The target is 7-carboxy-7-deazaguanine synthase from unclassified Candidatus Omnitrophota.

Target sequence: MKGRISEIFSSIQGEGVYAGQKQIFVRFSGCNLSCGYCDTDFKTFQEYSASELYSEIESLGRDFHSISFTGGEPLLQNDFLAELLSIVKRKRYKTYLETNGTLPKSLDQLINNVDIVAMDIKLPSSGGLDDFWQAHRDFLSIARGKEVFIKAVICLSTADKDVIAMYDMLQEMKYSGIVVLQPNSFEMDKLDEQLALFKKYGEGYSFHICVIPQMHKLMGVR

Starting minibinder sequence: MRYDITDEEFMIILEAYTYLLRVHQKKKKNGKPDKELSELLLKMEVVVDALLKQHLEEIDREQ

In silico complex, binder last:
Amino acid sequence: MKGRISEIFSSIQGEGVYAGQKQIFVRFSGCNLSCGYCDTDFKTFQEYSASELYSEIESLGRDFHSISFTGGEPLLQNDFLAELLSIVKRKRYKTYLETNGTLPKSLDQLINNVDIVAMDIKLPSSGGLDDFWQAHRDFLSIARGKEVFIKAVICLSTADKDVIAMYDMLQEMKYSGIVVLQPNSFEMDKLDEQLALFKKYGEGYSFHICVIPQMHKLMGVR
Amino acid sequence: MRYDITDEEFMIILEAYTYLLRVHQKKKKNGKPDKELSELLLKMEVVVDALLKQHLEEIDREQ
Repeated sequence: MKGRISEIFSSIQGEGVYAGQKQIFVRFSGCNLSCGYCDTDFKTFQEYSASELYSEIESLGRDFHSISFTGGEPLLQNDFLAELLSIVKRKRYKTYLETNGTLPKSLDQLINNVDIVAMDIKLPSSGGLDDFWQAHRDFLSIARGKEVFIKAVICLSTADKDVIAMYDMLQEMKYSGIVVLQPNSFEMDKLDEQLALFKKYGEGYSFHICVIPQMHKLMGVR
Repeated sequence: MRYDITDEEFMIILEAYTYLLRVHQKKKKNGKPDKELSELLLKMEVVVDALLKQHLEEIDREQ
């Protein structure tokens, strides 16, 4: 079985609550959402067997916190990802999944070999997308047996009602972890008041809300 | 107020902050919330937010 991989590299995680940690990034080609319709999949990916990809990972050494499975959406290649996760877990690597949180059945297949889930919640008003509330509920119900944190992109277009809907959903599910509000990098100089308001809306909920931007875009790393 | 810190020092401060966020999450998940850590995180967030804003202003001036 072959996976389609855009790039493999070591760098510093720039997003979420693991910002600053050294990781190996394995970027999967392809995404199931329209806001990510970048055509890089066709022009930049290579095919790997799981053993070939493990050899590439092994060649980067052991001086890192975890392997980040990222991309467009890694769970589109869930059979390959499951095989790869089995290999790297046997080799005692820590596994970190970056995901848009919309494919709960694919997650269920492989969640036992994931140590950390960096789960996006796609706010409809942030991306001009249909809502995925039920898919996100189902996804979190599976992920919650592992370490999970929530990340939501905030744009000037982001409506108060969508942020409140996210908080209500998380509270209803008894989520008690961290919610990262991630400002859109192109708009973040204009988002200070909106982010402060969105943090204030979260007071009284059972989870912690913080603002962490995309640090790699601030620092000029990949 | 402008802080005299390098990009590398800022990343160390951010890493320390995100580490404490993860400690806070773990304590809450284990049913042992830490009030002192929670209060410290709120204070640290004020400083981290100020450093982020300063860093963005410096990048904008250099472009």

Every structure and every effect on binding described here is a computational prediction, not a measurement.

## Mutant 1: R22K

The R22K mutation is predicted to compromise affinity severely. In the starting design, Arg22 on binder helix 1 hydrogen-bonds to the backbone of target Val17 and rests against Val17 and Tyr18. Lysine keeps the charge, so charge alone seems insufficient, but this mutant cannot be placed reliably enough to read its contacts. The starting design remains the current lead.

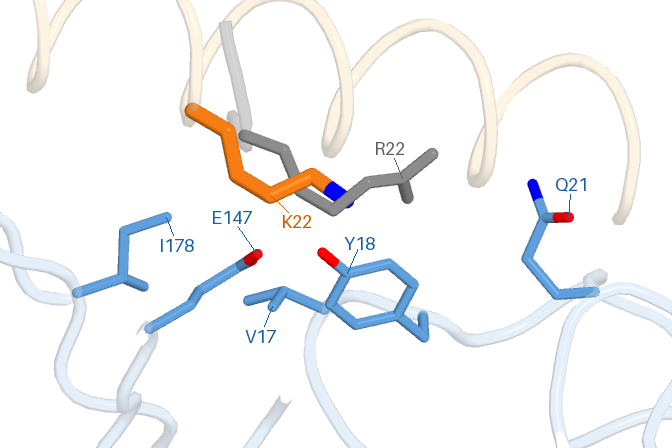
R22K, with the old side chain in gray, the new one in orange, and target residues including Val17 and Tyr18 in blue. The close-ups each come from a single predicted structure, whose polar contacts are dashed; the text counts only contacts that most of the models share.

## Mutant 2: L52I

With L52I in place, the binder is expected to bind better. Leu52, on binder helix 2, lies against target Pro213 and Met215, whereas isoleucine meets Pro213 and Leu218. Branching nearer the backbone may suit this hydrophobic patch, even though binder Gln25 loses its hydrogen bond to the backbone of target Ile178. L52I is carried forward.

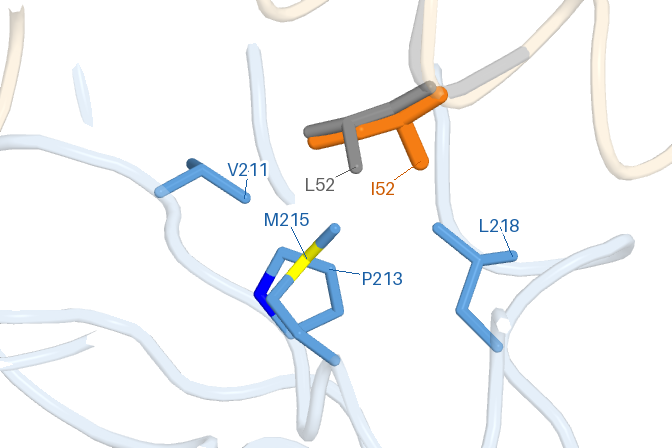
L52I beside target Pro213, Met215 and Leu218.

## Mutant 3: E15R

According to the prediction, the E15R variant binds about as well as the current lead. On helix 1, arginine keeps the glutamate's contact with target Gly20 but drops its hydrogen bond to Gln21, while binder Gln25 regains its bond to target Ile178. Either the lost bond matters little or the two changes cancel. The lead keeps Glu15.

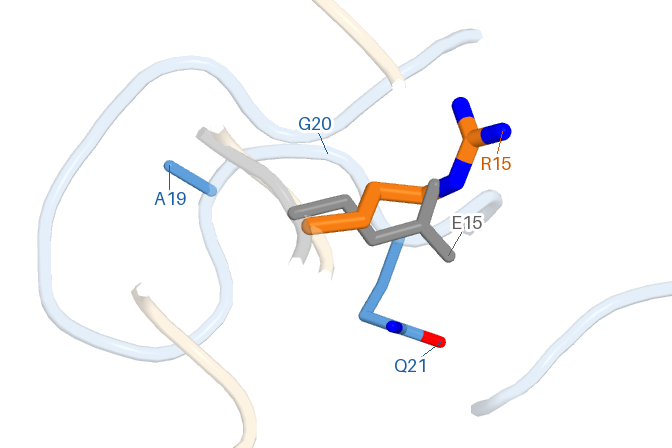
E15R with target Ala19, Gly20 and Gln21.

## Mutant 4: R22I

Predicted affinity for R22I is greatly compromised. Isoleucine still leans on target Val17 and Tyr18, but its hydrocarbon side chain cannot hydrogen-bond to the Val17 backbone. Taken with the lysine result, this suggests that the loop needs the particular reach and hydrogen-bonding geometry of arginine. The binder retains Arg22.

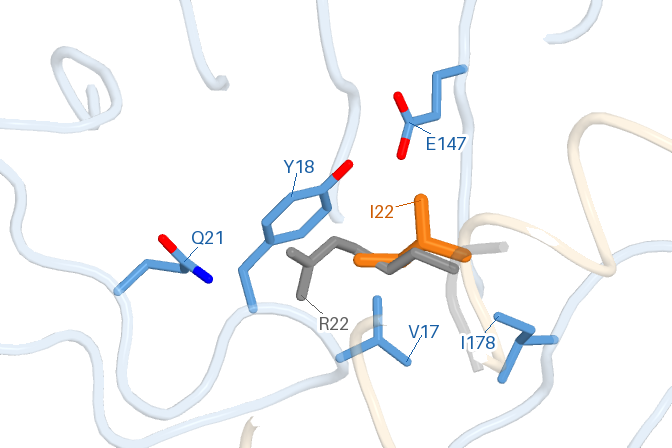
R22I near target Val17, Tyr18 and Gln21.

## Mutant 5: K28L

For K28L, the computed consequence is a gain in binding. Lys28 on binder helix 1 donates a hydrogen bond to the backbone of target Ser206. Leucine instead settles against another target loop, at Ser176 and Gly177, and bonds to Ser176 through its own backbone. Elsewhere, binder Gln25 gains a hydrogen bond to target Glu147, and binder Asp49 loses its salt bridge to target Lys199. The new contacts apparently outweigh the losses, and K28L joins the lead.

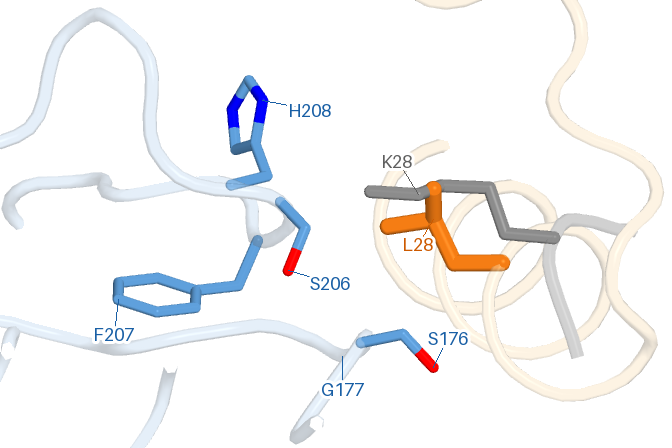
K28L with target Ser176, Gly177 and Ser206.

## Mutant 6: L56V

The L56V mutation is predicted to leave affinity largely intact. Leu56 on binder helix 2 sits against target Met188 and Leu218, which the shorter valine only grazes. That packing therefore seems to contribute little, a reminder that a visible contact need not be an important one. The lead keeps Leu56.

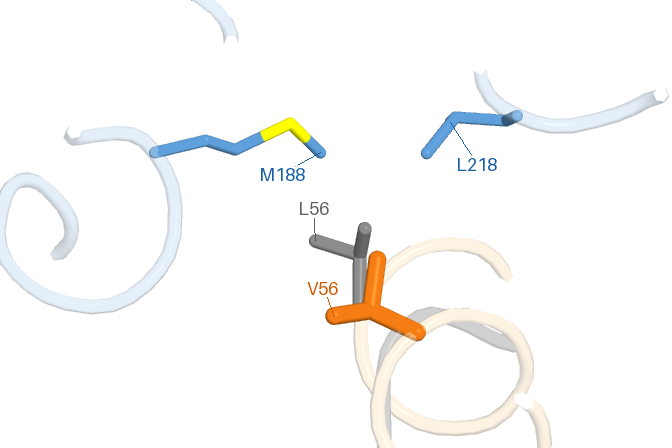
L56V beside target Met188 and Leu218.

## Mutant 7: E45D

With E45D in place, the binder is expected to bind worse. Glu45 on binder helix 2 forms a salt bridge with target Lys199 and a hydrogen bond with His208. Aspartate, one methylene shorter, keeps only the latter, so reach probably matters. Binder Asp49 takes up the bridge to Lys199, and binder Leu21 and Lys53 gain contacts with target Val17 and Asp192 respectively, but these do not compensate. Glu45 stays.

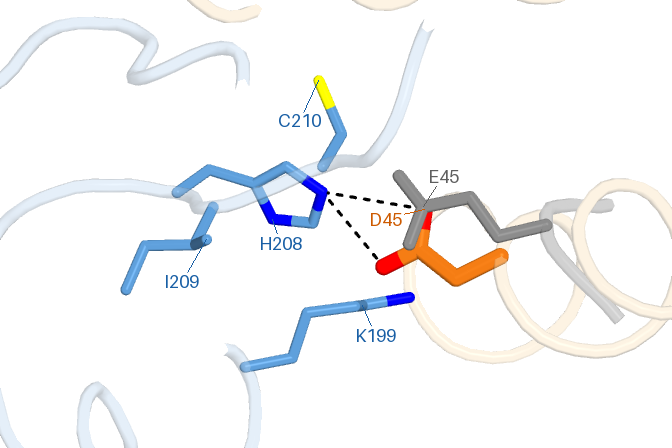
E45D with target Lys199 and His208.

## Mutant 8: Y17M

According to the prediction, the Y17M variant binds much like the current lead. The ring of Tyr17 on binder helix 1 rests on target Ile212, which methionine scarcely reaches. New packing of binder Leu21 on target Val17, and of binder Glu45 on target Cys210, may make up the difference. The mutation is not carried forward.

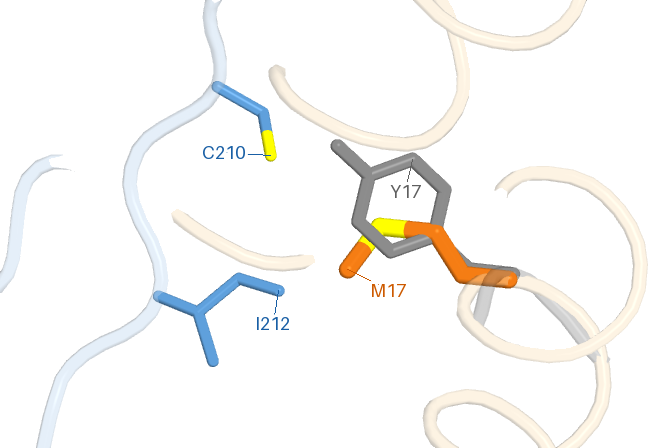
Y17M near target Cys210 and Ile212.

## Mutant 9: T18N

Modelled affinity for T18N is sharply reduced. Thr18 on binder helix 1 both hydrogen-bonds to the backbone of target Ala19 and presses against Val17. Asparagine preserves the bond but loses the packing. Threonine's compact pairing of a hydroxyl and a methyl group likely suits a site with both polar and nonpolar demands. Thr18 is retained.

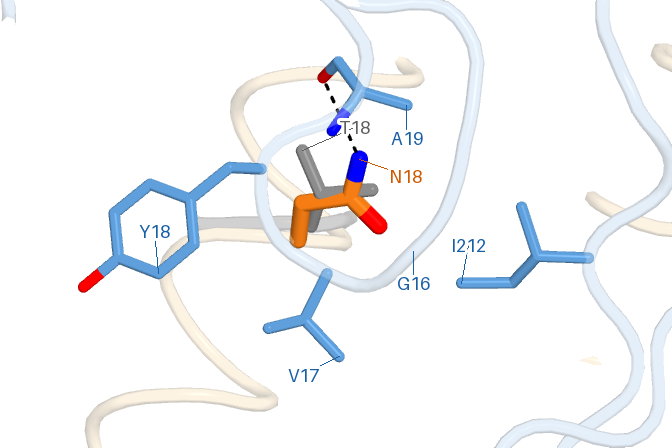
T18N with target Val17, Tyr18 and Ala19.

## Mutant 10: F10Y

For F10Y, the computed consequence is a loss of binding. In the current lead, Phe10 on helix 1 lies against target Met215. Tyrosine gives up that contact and merely brushes target Leu218. Its added hydroxyl may be hard to accommodate among these nonpolar side chains, and the lead keeps Phe10.

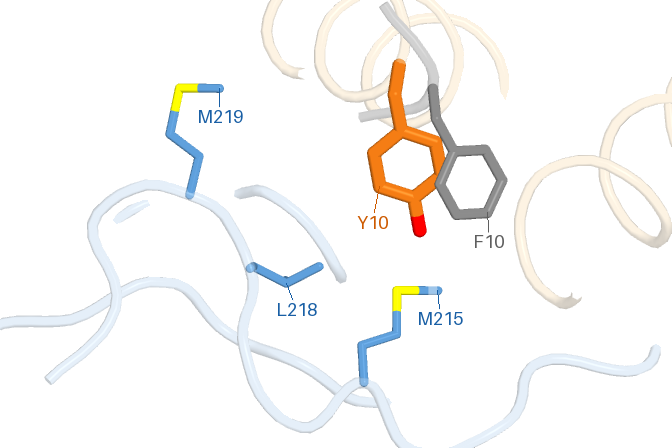
F10Y beside target Met215, Leu218 and Met219.

## Mutant 11: K53R

The K53R mutation leaves predicted affinity about where it is. From this helix 2 position, lysine and arginine each form a salt bridge with target Asp192. In contrast to binder position 22, either positive side chain seems to serve. Lys53 stays in the lead.

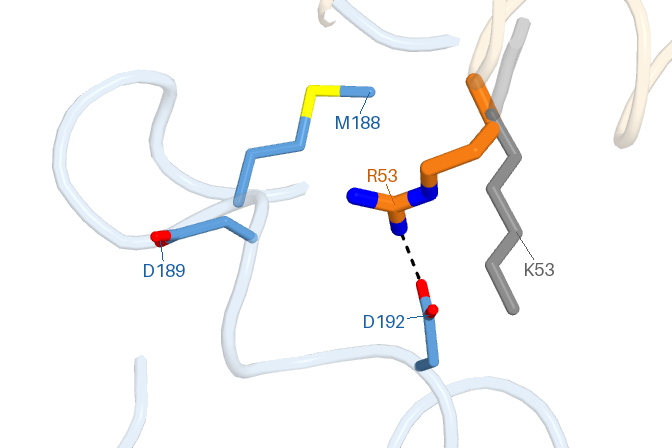
K53R with target Met188, Asp189 and Asp192.

## Mutant 12: L42N

With L42N in place, the binder is expected to bind more tightly. Leu42 on binder helix 2 touches target His208, whereas the asparagine amide hydrogen-bonds to target Lys199. Neighbouring binder residues take over at His208: Ser38 hydrogen-bonds to it and Leu41 packs against it. Binder Glu45 meanwhile trades its His208 bond for contact with target Cys210. The benefit may come from this whole rearrangement, and L42N is carried forward.

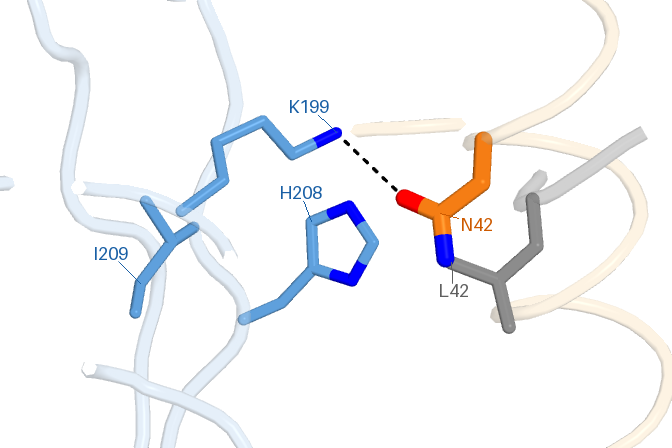
L42N near target Lys199, His208 and Ile209.

## Mutant 13: I59M

According to the prediction, the I59M variant binds about the same as the current lead. Ile59 on binder helix 2 contacts target Lys217 and Leu218. Methionine keeps only Leu218, and binder Asp60 loses its salt bridge to Lys217. These Lys217 contacts near the end of the binder appear to count for little. The lead retains Ile59.

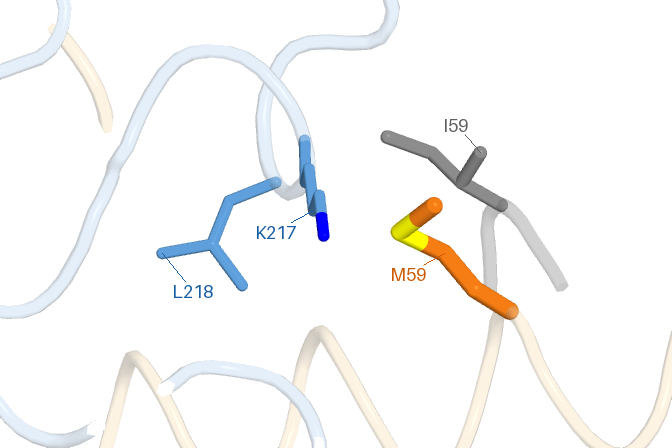
I59M beside target Lys217 and Leu218.

## Mutant 14: D7F

Predicted affinity for D7F is improved. In the current lead, Asp7 on helix 1 makes no consistent contact with the target. Phenylalanine reaches target Leu218, while binder His55 loses its contact there. An aromatic ring is plausibly a better neighbour for this hydrophobic surface than a carboxylate. D7F joins the lead.

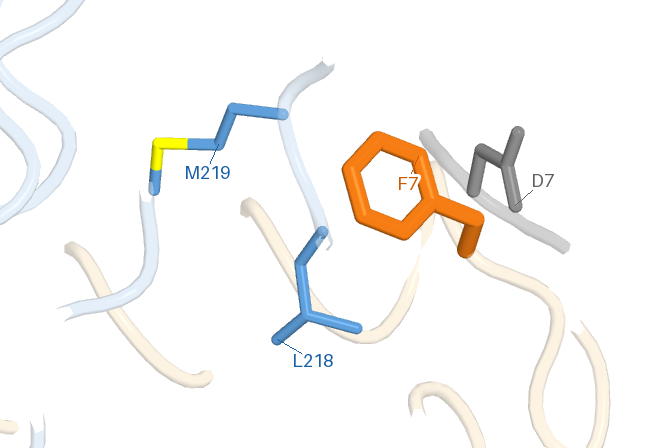
D7F with target Leu218 and Met219.

## Mutant 15: D49V

For D49V, the computed consequence is stronger binding. In the current lead, Asp49 on helix 2 sits close to another negative charge, target Asp192. Valine removes that pairing and nestles against target Val211 and Pro213. Binder Glu45 also gains packing on target Lys199, and binder His55 returns to target Leu218. Relief of repulsion and added hydrophobic contact may both help, though this mutant cannot separate them. D49V is kept.

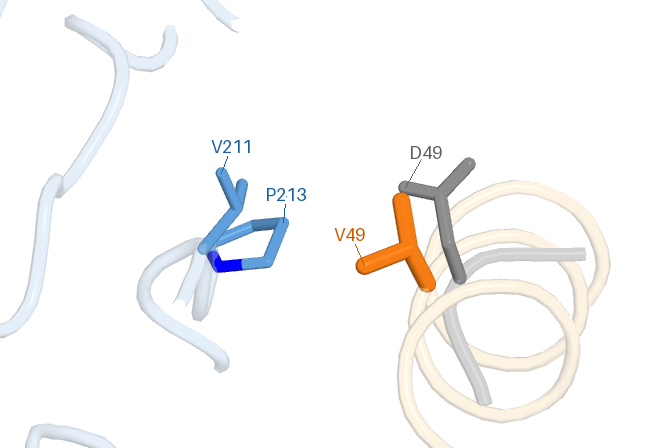
D49V beside target Val211 and Pro213.

## The top-ranked design

The best design in the series combines L52I, K28L, L42N, D7F and D49V. It is predicted to bind far better than the starting design, with a confidently modelled interface.

Final sequence: MRYDITFEEFMIILEAYTYLLRVHQKKLKNGKPDKELSELLNKMEVVVVALIKQHLEEIDREQ

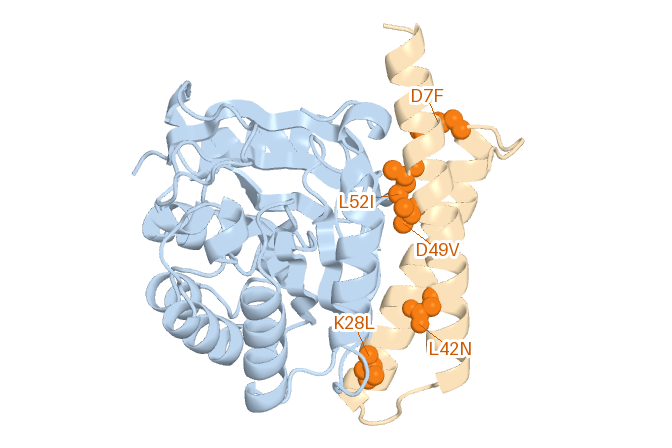
The whole final complex, with the target in pale blue, the binder in pale orange, and the side chains that differ from the start as orange spheres.

## What this target wants from a binder

Above all, the predictions favor Thr18 and Arg22 on the binder, each combining packing with a hydrogen bond to the backbone of the target loop from Val17 to Ala19.

Along the target's largely hydrophobic stretch from Val211 to Met219, they favor nonpolar binder side chains: phenylalanine at 7 and 10, valine at 49 and isoleucine at 52. Leucine at 28 suits the target loop at Ser176 and Gly177. Target Lys199 is best served by polar partners, glutamate at 45 and asparagine at 42. Binder positions 15, 17, 53, 56 and 59 each tolerate the one substitution tried.

The predictions argue against aspartate at binder position 7 or 49, beside hydrophobic surface or a like charge. They also argue against assuming that similar residues are interchangeable: lysine at 22, asparagine at 18, aspartate at 45 and tyrosine at 10 all weaken modelled binding.